# Side-chain mutations in a minibinder against an OB-fold protein

The target is an OB-fold nucleic acid binding domain-containing protein from Pseudomonadota, and the sequence used here may represent just one of its domains.

Target sequence: MNVRTVAVSIVAGMLLSGAAFAHHSFSAEFDASKPIKLTGIVTKVEWTNPHVWFYINVKDEATGEVTNWGAEMGPPHGLQRSGWRRETLKIGESVSVDGFLARNGEKRMNARTVTLTATGGRPGQTLDADSSSRQGN

The binding site spans a set of β-strands and their neighbouring loops. The binder, a 68-residue minibinder, lays two helices against this surface.

Starting binder sequence: SEEDEVEQYLQRIKTLKEIMEKAEKKIKALEKLPKGDKKAQKKAKQYRDIYDQTAENVEEVLEAWAQR

Folding the sequences together gives this model.
Amino acid sequence: MNVRTVAVSIVAGMLLSGAAFAHHSFSAEFDASKPIKLTGIVTKVEWTNPHVWFYINVKDEATGEVTNWGAEMGPPHGLQRSGWRRETLKIGESVSVDGFLARNGEKRMNARTVTLTATGGRPGQTLDADSSSRQGN
Amino acid sequence: SEEDEVEQYLQRIKTLKEIMEKAEKKIKALEKLPKGDKKAQKKAKQYRDIYDQTAENVEEVLEAWAQR
């Protein structure tokens, strides 16, 4: 048994196990085949267990139509370890949210990252929305 | 700085008021359509809800600013 054969087997096993685990936890409510990135204005933040939700008004640039979208993040305690506070998302500020669309056809998504737009002398920043993430660089 | 903080509040209020203005324009345009048009009535209600919620958001920002 050579090193290349052992290395391939280890990587394949890790990939299969990781994919199966992520698929189960993710696929119940959200569709991994439908990534989505939205930019909008924060209108509400629900800082609660078991998941924080926030809502944004998104303007369709082609039609001018505005829709309100809900974005799910991790629980408050995990988000706080990643640098979030209740006041991080401010009503009236522009944010970009990258994540996955809800399966049920409603204007909801699971957020992976949230980018705060630069405003009033404050530079922009990107924050991890997943409660399992460690503090980013 | 205090000046940066004031600017952040002013920008948030400006952004919210722009949303209200755009919603009002949409409502006016939809009200010009035939009154029997149920799709237009539903969309006009959606923009009325946006307008009302955004007005409440302006009040919330002003209250937060006053508490500073």
């Amino acid at each position: 048994m050579n090193v290349r054969t052992v290395a391939v087997s280890i990587v394949a096993g890790m990939l299969l196990s990781g994919a199966a685990f992520a698929h189960h936890s993710f696929s119940a409510e959200f569709d991994a085949s439908k990534p989505i990135k939205l930019t909008g204005i924060v209108t509400k933040v629900e800082w609660t267990n078991p998941h924080v939700w926030f809502y944004i008004n998104v303007k369709d640039e082609a039609t001018g139509e505005v829709t309100n979208w809900g974005a799910e993040m991790g629980p408050p305690h995990g988000l706080q370890r990643s640098g979030w506070r209740r006041e991080t998302l401010k009503i009236g500020e522009s944010v970009s949210v990258d994540g996955f669309l809800a399966r049920n056809g409603e204007k909801r998504m699971n957020a992976r990252t949230v980018t705060l737009t630069a405003t009033g002398g404050r530079p922009g920043q990107t924050l991890d929305a997943d409660s399992s993430s460690r503090q980013g660089n | 700085s205090e000046e940066d903080e004031v600017e952040q509040y002013l920008q948030r209020i400006k952004t919210l008021k722009e949303i209200m203005e755009k919603a009002e324009k949409k409502i006016k345009a939809l009200e010009k359509l035939p009154k029997g048009d149920k799709k237009a009535q539903k969309k006009a209600k959606q923009y009325r809800d946006i307008y009302d919620q955004t007005a409440e958001n302006v009040e919330e920002v002003l209250e937060a600013w006053a508490q500073r």

Helix 1 runs past target Gly120, the stretch from Lys90 to Glu93, Ile41 and Lys59. Helix 2 meets target Glu65, Val66, Thr43 and Ile91. Both chains have an Asn57, so watch which one is meant.

All structures and outcomes here come from a prediction model rather than from measurement, and real binding may differ. Each variant is compared with the baseline, the best design so far, which is initially the starting sequence.

## Arginine 12 to lysine

Changing arginine 12 to lysine sends computed binding sharply down. In the baseline, this helix 1 arginine lies against target Lys90, Gly92 and Glu93 and hydrogen bonds to the backbone of Ile91. With lysine, the binder cannot be placed reliably. Lysine keeps the positive charge but lacks the flat guanidinium group, which suggests that charge alone is not enough here.

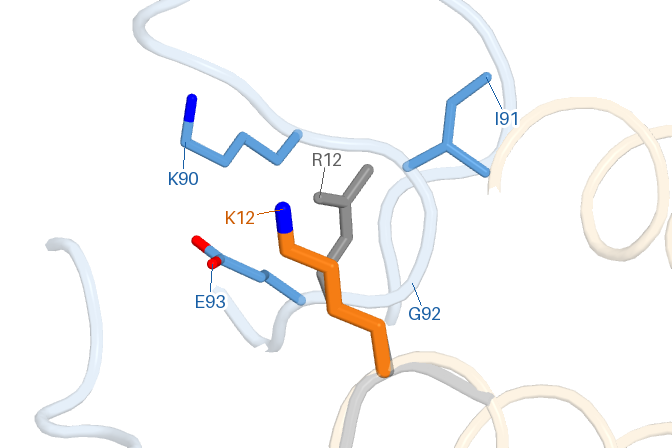
Arginine 12 (gray) to lysine (orange), overlaid on the baseline pose, with target Lys90, Ile91, Gly92 and Glu93 in blue. Here and below, any dashes link polar atoms that lie close in one sampled model; the discussion ignores those that don't recur across predictions.

## Asparagine 57 to glutamine

Computed binding also falls steeply when binder asparagine 57 becomes glutamine. The asparagine, on helix 2, hydrogen bonds to the backbone of target Thr43 and rests against Ile91. Glutamine carries the same amide one carbon farther out. The variant's position is uncertain, but a backbone partner has little freedom to move, so the extra length may spoil the bond.

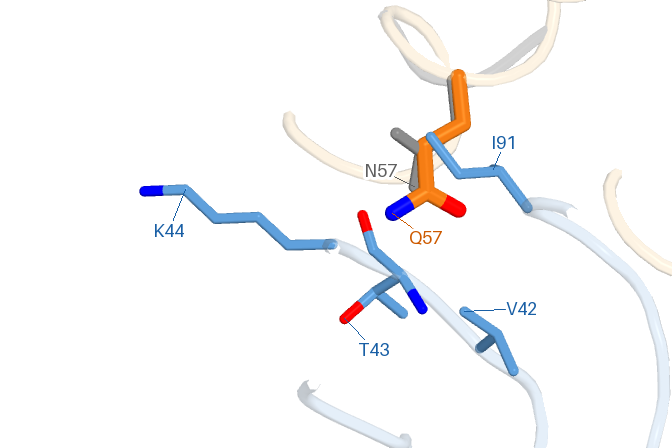
Binder asparagine 57 to glutamine, superimposed on the baseline pose beside target Val42, Thr43, Lys44 and Ile91.

## Tyrosine 47 to lysine

With tyrosine 47 mutated to lysine, computed binding goes far down. This helix 2 tyrosine only grazes target Gly64, Glu65 and Val66, so its contacts hardly explain so large a loss. Lysine might be expected to pair with target Glu65, yet no dependable arrangement emerges.

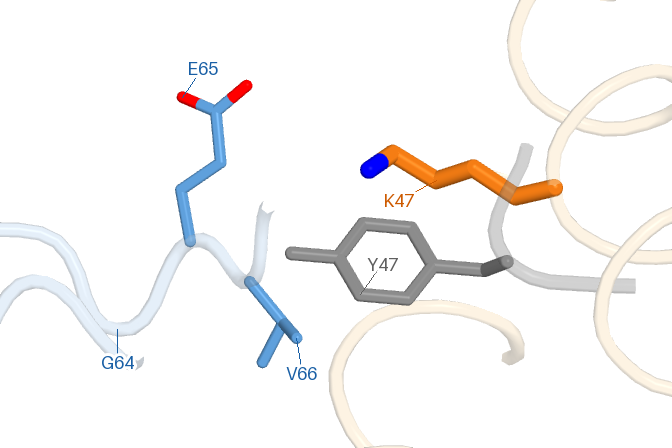
Tyrosine 47 to lysine, laid onto the baseline pose near target Gly64, Glu65 and Val66.

## Leucine 16 to valine

Shortening leucine 16 to valine brings a large drop in computed binding. The leucine extends from helix 1 onto target Gly92, whereas the variant has no well-defined docking. Glycine has no side chain to meet a partner halfway, so valine may fall short. Its β-branched shape also suits a helix less well.

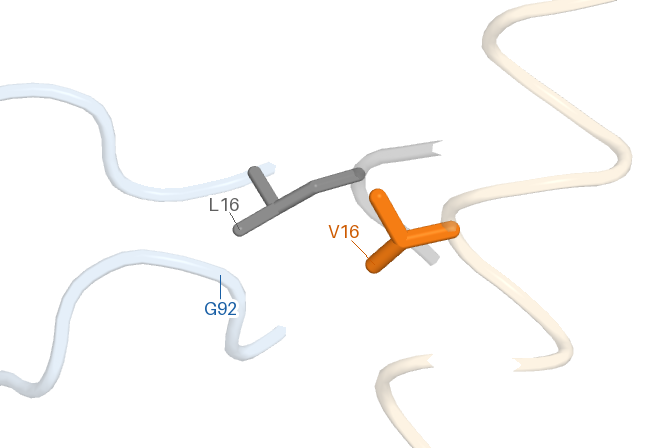
Leucine 16 to valine, overlaid on the baseline pose opposite target Gly92.

## Lysine 28 to glutamate

Mutating lysine 28 to glutamate leaves computed binding essentially unchanged, and the baseline keeps lysine. Neither side chain makes a lasting contact with the target from this helix 1 position, which probably explains why even a charge reversal is tolerated.

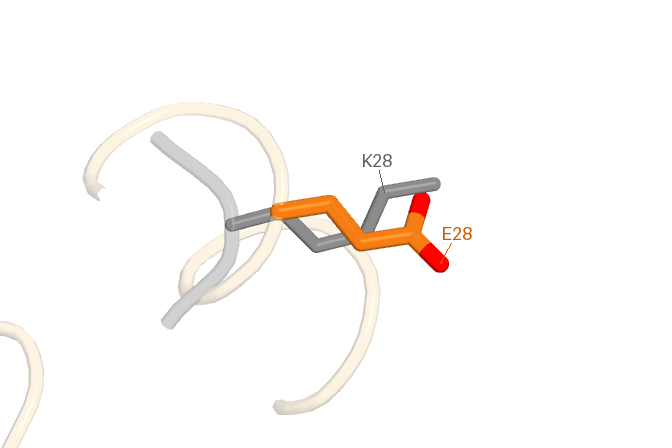
Lysine 28 to glutamate, with no target residue near enough to be drawn.

## Glutamine 11 to lysine

Computed binding goes down on changing glutamine 11 to lysine. The glutamine, on helix 1, just brushes target Thr119, and the variant's placement is unclear. That faint contact offers no firm explanation.

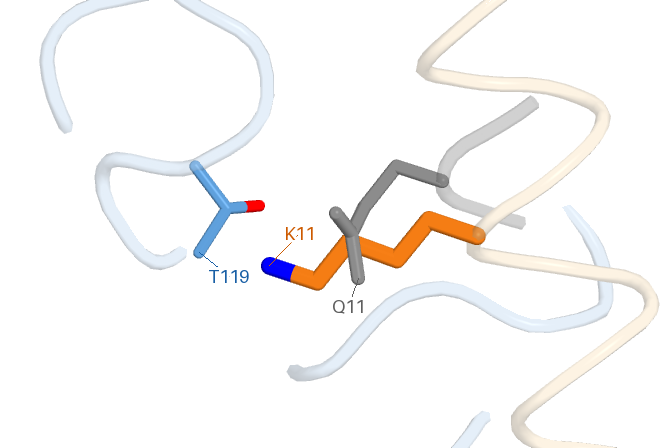
Glutamine 11 to lysine beside target Thr119.

## Arginine 12 to glutamine

The mutation of arginine 12 to glutamine takes computed binding a long way down. Arginine's contacts along target Lys90 to Glu93 give way to an unresolved interface. Glutamine can donate hydrogen bonds, but it may be too short to cover that stretch and reach the backbone of target Ile91.

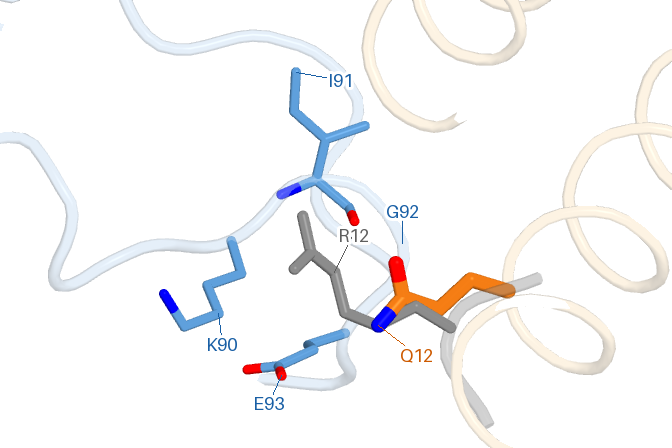
Arginine 12 to glutamine, with target Lys90, Ile91, Gly92 and Glu93.

## Lysine 43 to arginine

Switching binder lysine 43 to arginine lowers computed binding. The lysine forms a salt bridge from helix 2 to target Glu65. Arginine could do the same in principle, but the model gives no trustworthy complex. Its bulkier tip may fit less well, though the contacts do not settle this.

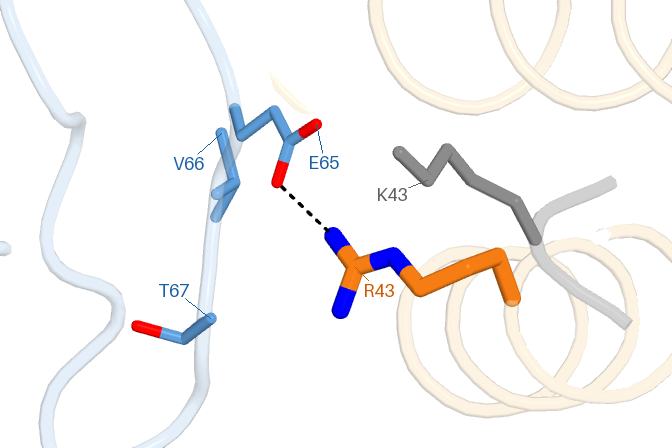
Lysine 43 to arginine near target Glu65, Val66 and Thr67.

## Tyrosine 47 to leucine

Computed binding drops heavily when tyrosine 47 becomes leucine. The ring's light contact with target Gly64 to Val66 again gives way to an uncertain placement. Since neither a charged nor an aliphatic replacement serves, tyrosine's ring, hydroxyl or reach may matter more than its contacts suggest.

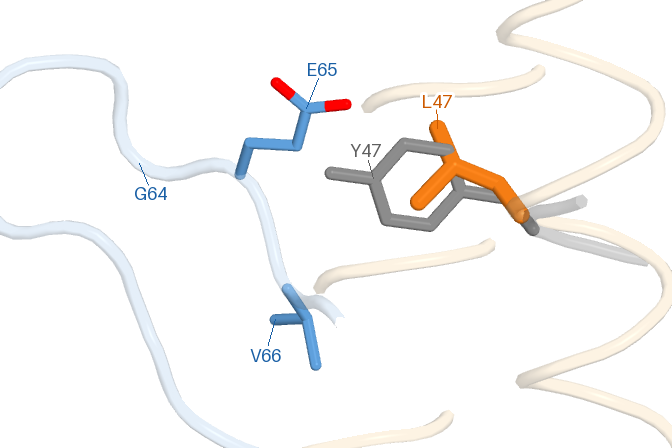
Tyrosine 47 to leucine alongside target Gly64, Glu65 and Val66.

## Glutamate 60 to alanine

Trimming glutamate 60 to alanine brings computed binding down. This helix 2 glutamate has only marginal contact with target Ile91, and the alanine variant lacks a reliable bound structure. The cause is not evident from the contacts.

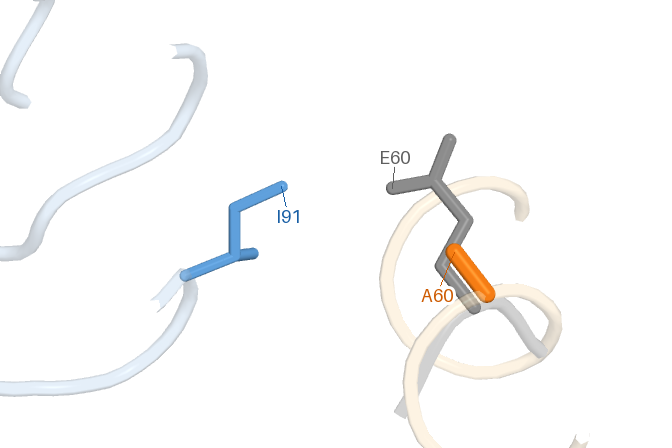
Glutamate 60 to alanine next to target Ile91.

## Lysine 26 to leucine

When lysine 26 changes to leucine, computed binding declines. The lysine, on helix 1, skims target Thr63, while the variant's contacts cannot be assigned with confidence. Target Glu65 lies nearby, so removing the positive charge may cost some electrostatic attraction.

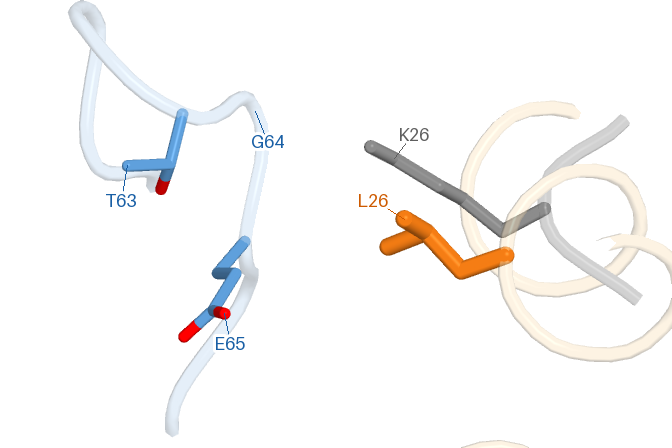
Lysine 26 to leucine, with target Thr63, Gly64 and Glu65.

## Arginine 12 to methionine

Arginine 12 to methionine moves computed binding down, though less severely than lysine or glutamine does. Methionine cannot replace arginine's hydrogen bond to the backbone of target Ile91. Its flexible, nonpolar chain might retain some packing over target Gly92, but the predicted complex is too uncertain to confirm that.

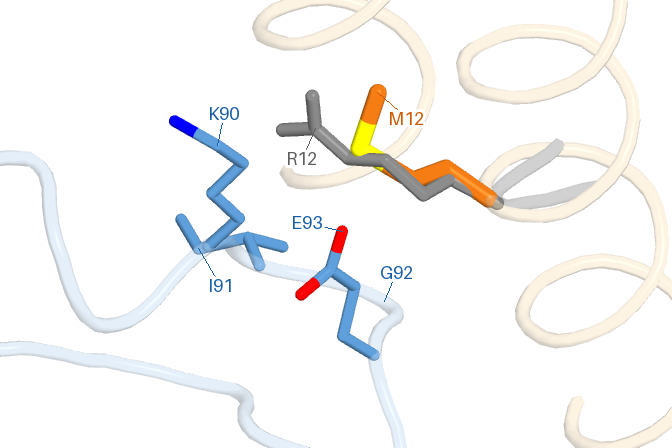
Arginine 12 to methionine, superimposed on the baseline pose by target Lys90, Ile91, Gly92 and Glu93.

## Asparagine 57 to tyrosine

Enlarging binder asparagine 57 to tyrosine makes computed binding go down. A bulky ring replaces the small amide that meets target Thr43 and Ile91, and the binder no longer settles into a clear position. Together with the glutamine result, this suggests a preference for a compact polar side chain.

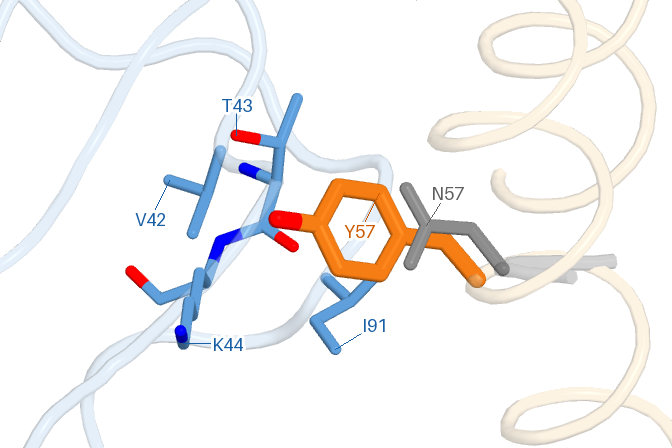
Binder asparagine 57 to tyrosine, laid onto the baseline pose with target Val42, Thr43, Lys44 and Ile91.

## Lysine 22 to isoleucine

Changing lysine 22 to isoleucine sends computed binding sharply up. The lysine on helix 1 holds its positive charge close to that of target Lys59. Isoleucine instead nestles against target Lys59 and Val66. The likely benefit is twofold: a repulsion disappears, and a hydrophobic side chain meets nonpolar surface, which even a lysine offers along its carbon chain.

Elsewhere, binder Lys26 gains a salt bridge to target Glu65, and binder Tyr47 gains a hydrogen bond to the same residue, as though this end of the interface now seats more closely. The Ile22 variant becomes the baseline.

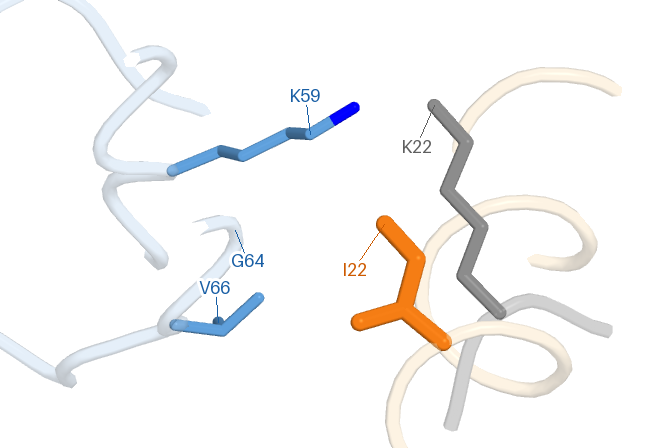
Lysine 22 to isoleucine among target Lys59, Gly64 and Val66.

## Threonine 54 to aspartate

Computed binding goes up when threonine 54 is mutated to aspartate. The threonine, on helix 2, scarcely reaches target Asn57, whereas aspartate hydrogen bonds to both target Thr43 and Asn57. A carboxylate has two accepting oxygens, which plausibly suits the neighbouring hydroxyl and amide on these strands.

Helix 1 gains contacts too. Binder Thr15 hydrogen bonds to the backbone of target Gly92, binder Leu16 meets target Ile91, and binder Ile19 rests on target Asn57. Asp54 joins Ile22 in the baseline.

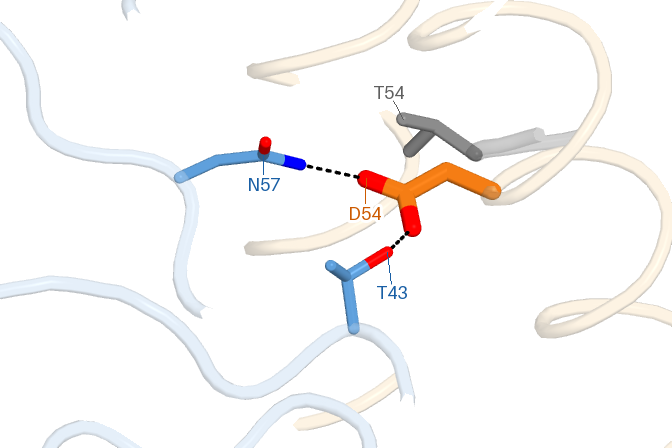
Threonine 54 to aspartate facing target Thr43 and Asn57.

## Asparagine 57 to tyrosine, with Ile22 and Asp54

On this baseline, mutating binder asparagine 57 to tyrosine drives computed binding far down. The asparagine here hydrogen bonds to both the backbone and the side chain of target Thr43. Tyrosine keeps the backbone bond and the contact with target Ile91, but trades the side-chain bond for simple packing.

Binder Asp54 also loses its bond to target Thr43, and packing is lost between binder Lys26 and target Glu65 and between binder Ile50 and target Asn68. A salt bridge gained between binder Lys43 and target Glu65 does not compensate. The ring probably disrupts the polar network around target Thr43, and the baseline retains asparagine.

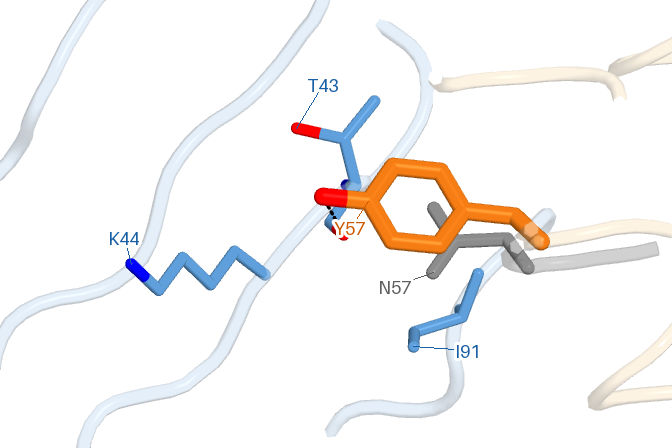
Binder asparagine 57 to tyrosine beside target Thr43, Lys44 and Ile91.

## Aspartate 54 to glutamate

Computed binding holds about level when aspartate 54 becomes glutamate. Both side chains hydrogen bond to target Thr43 and Asn57, suggesting that the carboxylate matters more than the exact length. On helix 1, Ile19 exchanges target Asn57 and Val66 for Ile41, and binder Thr15 loses its bond to the backbone of target Gly92. With no clear gain, the baseline keeps aspartate.

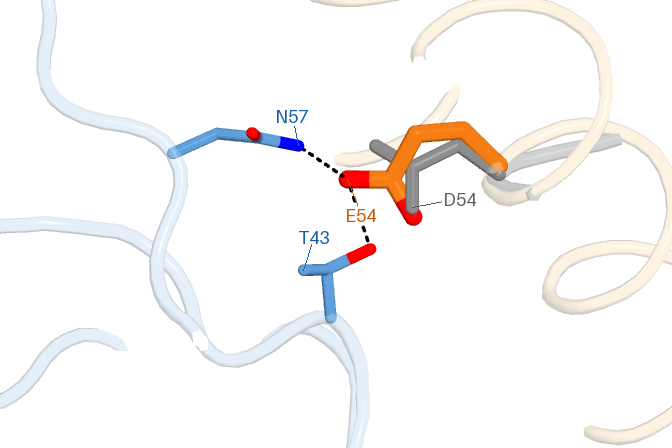
Aspartate 54 to glutamate opposite target Thr43 and Asn57.

## The best design: lysine 22 to isoleucine with threonine 54 to aspartate

The best design of the series carries Ile22 and Asp54. Its computed binding is far above that of the starting design, and its interface is predicted with confidence.

Final binder sequence: SEEDEVEQYLQRIKTLKEIMEIAEKKIKALEKLPKGDKKAQKKAKQYRDIYDQDAENVEEVLEAWAQR

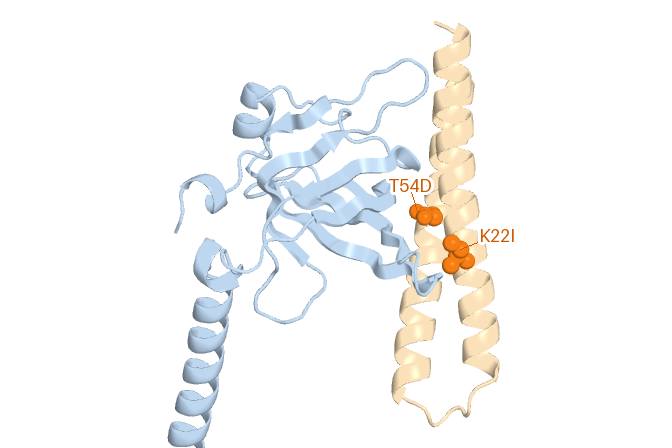
The whole final complex, with the target pale blue, the binder pale orange and the changed side chains, Ile22 and Asp54, as orange spheres.

## What this target wants from a binder

On helix 1, the predictions favor arginine at position 12, lying along target Lys90 to Glu93 and bonding to the backbone. They favor the reach of leucine at 16, over target Ile91 and Gly92, and a hydrophobic side chain such as isoleucine at 22, against target Lys59 and Val66. Lysine at 26 supplies a partner for target Glu65.

On helix 2, they favor tyrosine at 47, which in the final model hydrogen bonds to target Glu65 and the backbone of Val66. Position 54 does best with a carboxylate, either aspartate or glutamate, bridging target Thr43 and Asn57. Binder position 57 prefers the compact asparagine beside target Thr43. Binder Asp4, Gln8, Thr15, Ile19 and Ile50 complete the modelled interface, but their preferences are untested.

The predictions argue against a positive charge facing target Lys59, a larger side chain at binder position 57, and replacing binder Arg12, Leu16 or Tyr47, even with something of similar charge or hydrophobicity. They also favor keeping binder Gln11, Lys43 and Glu60, although the final contacts do not show why. Position 28, which makes no steady contact with the target, accepts either charge.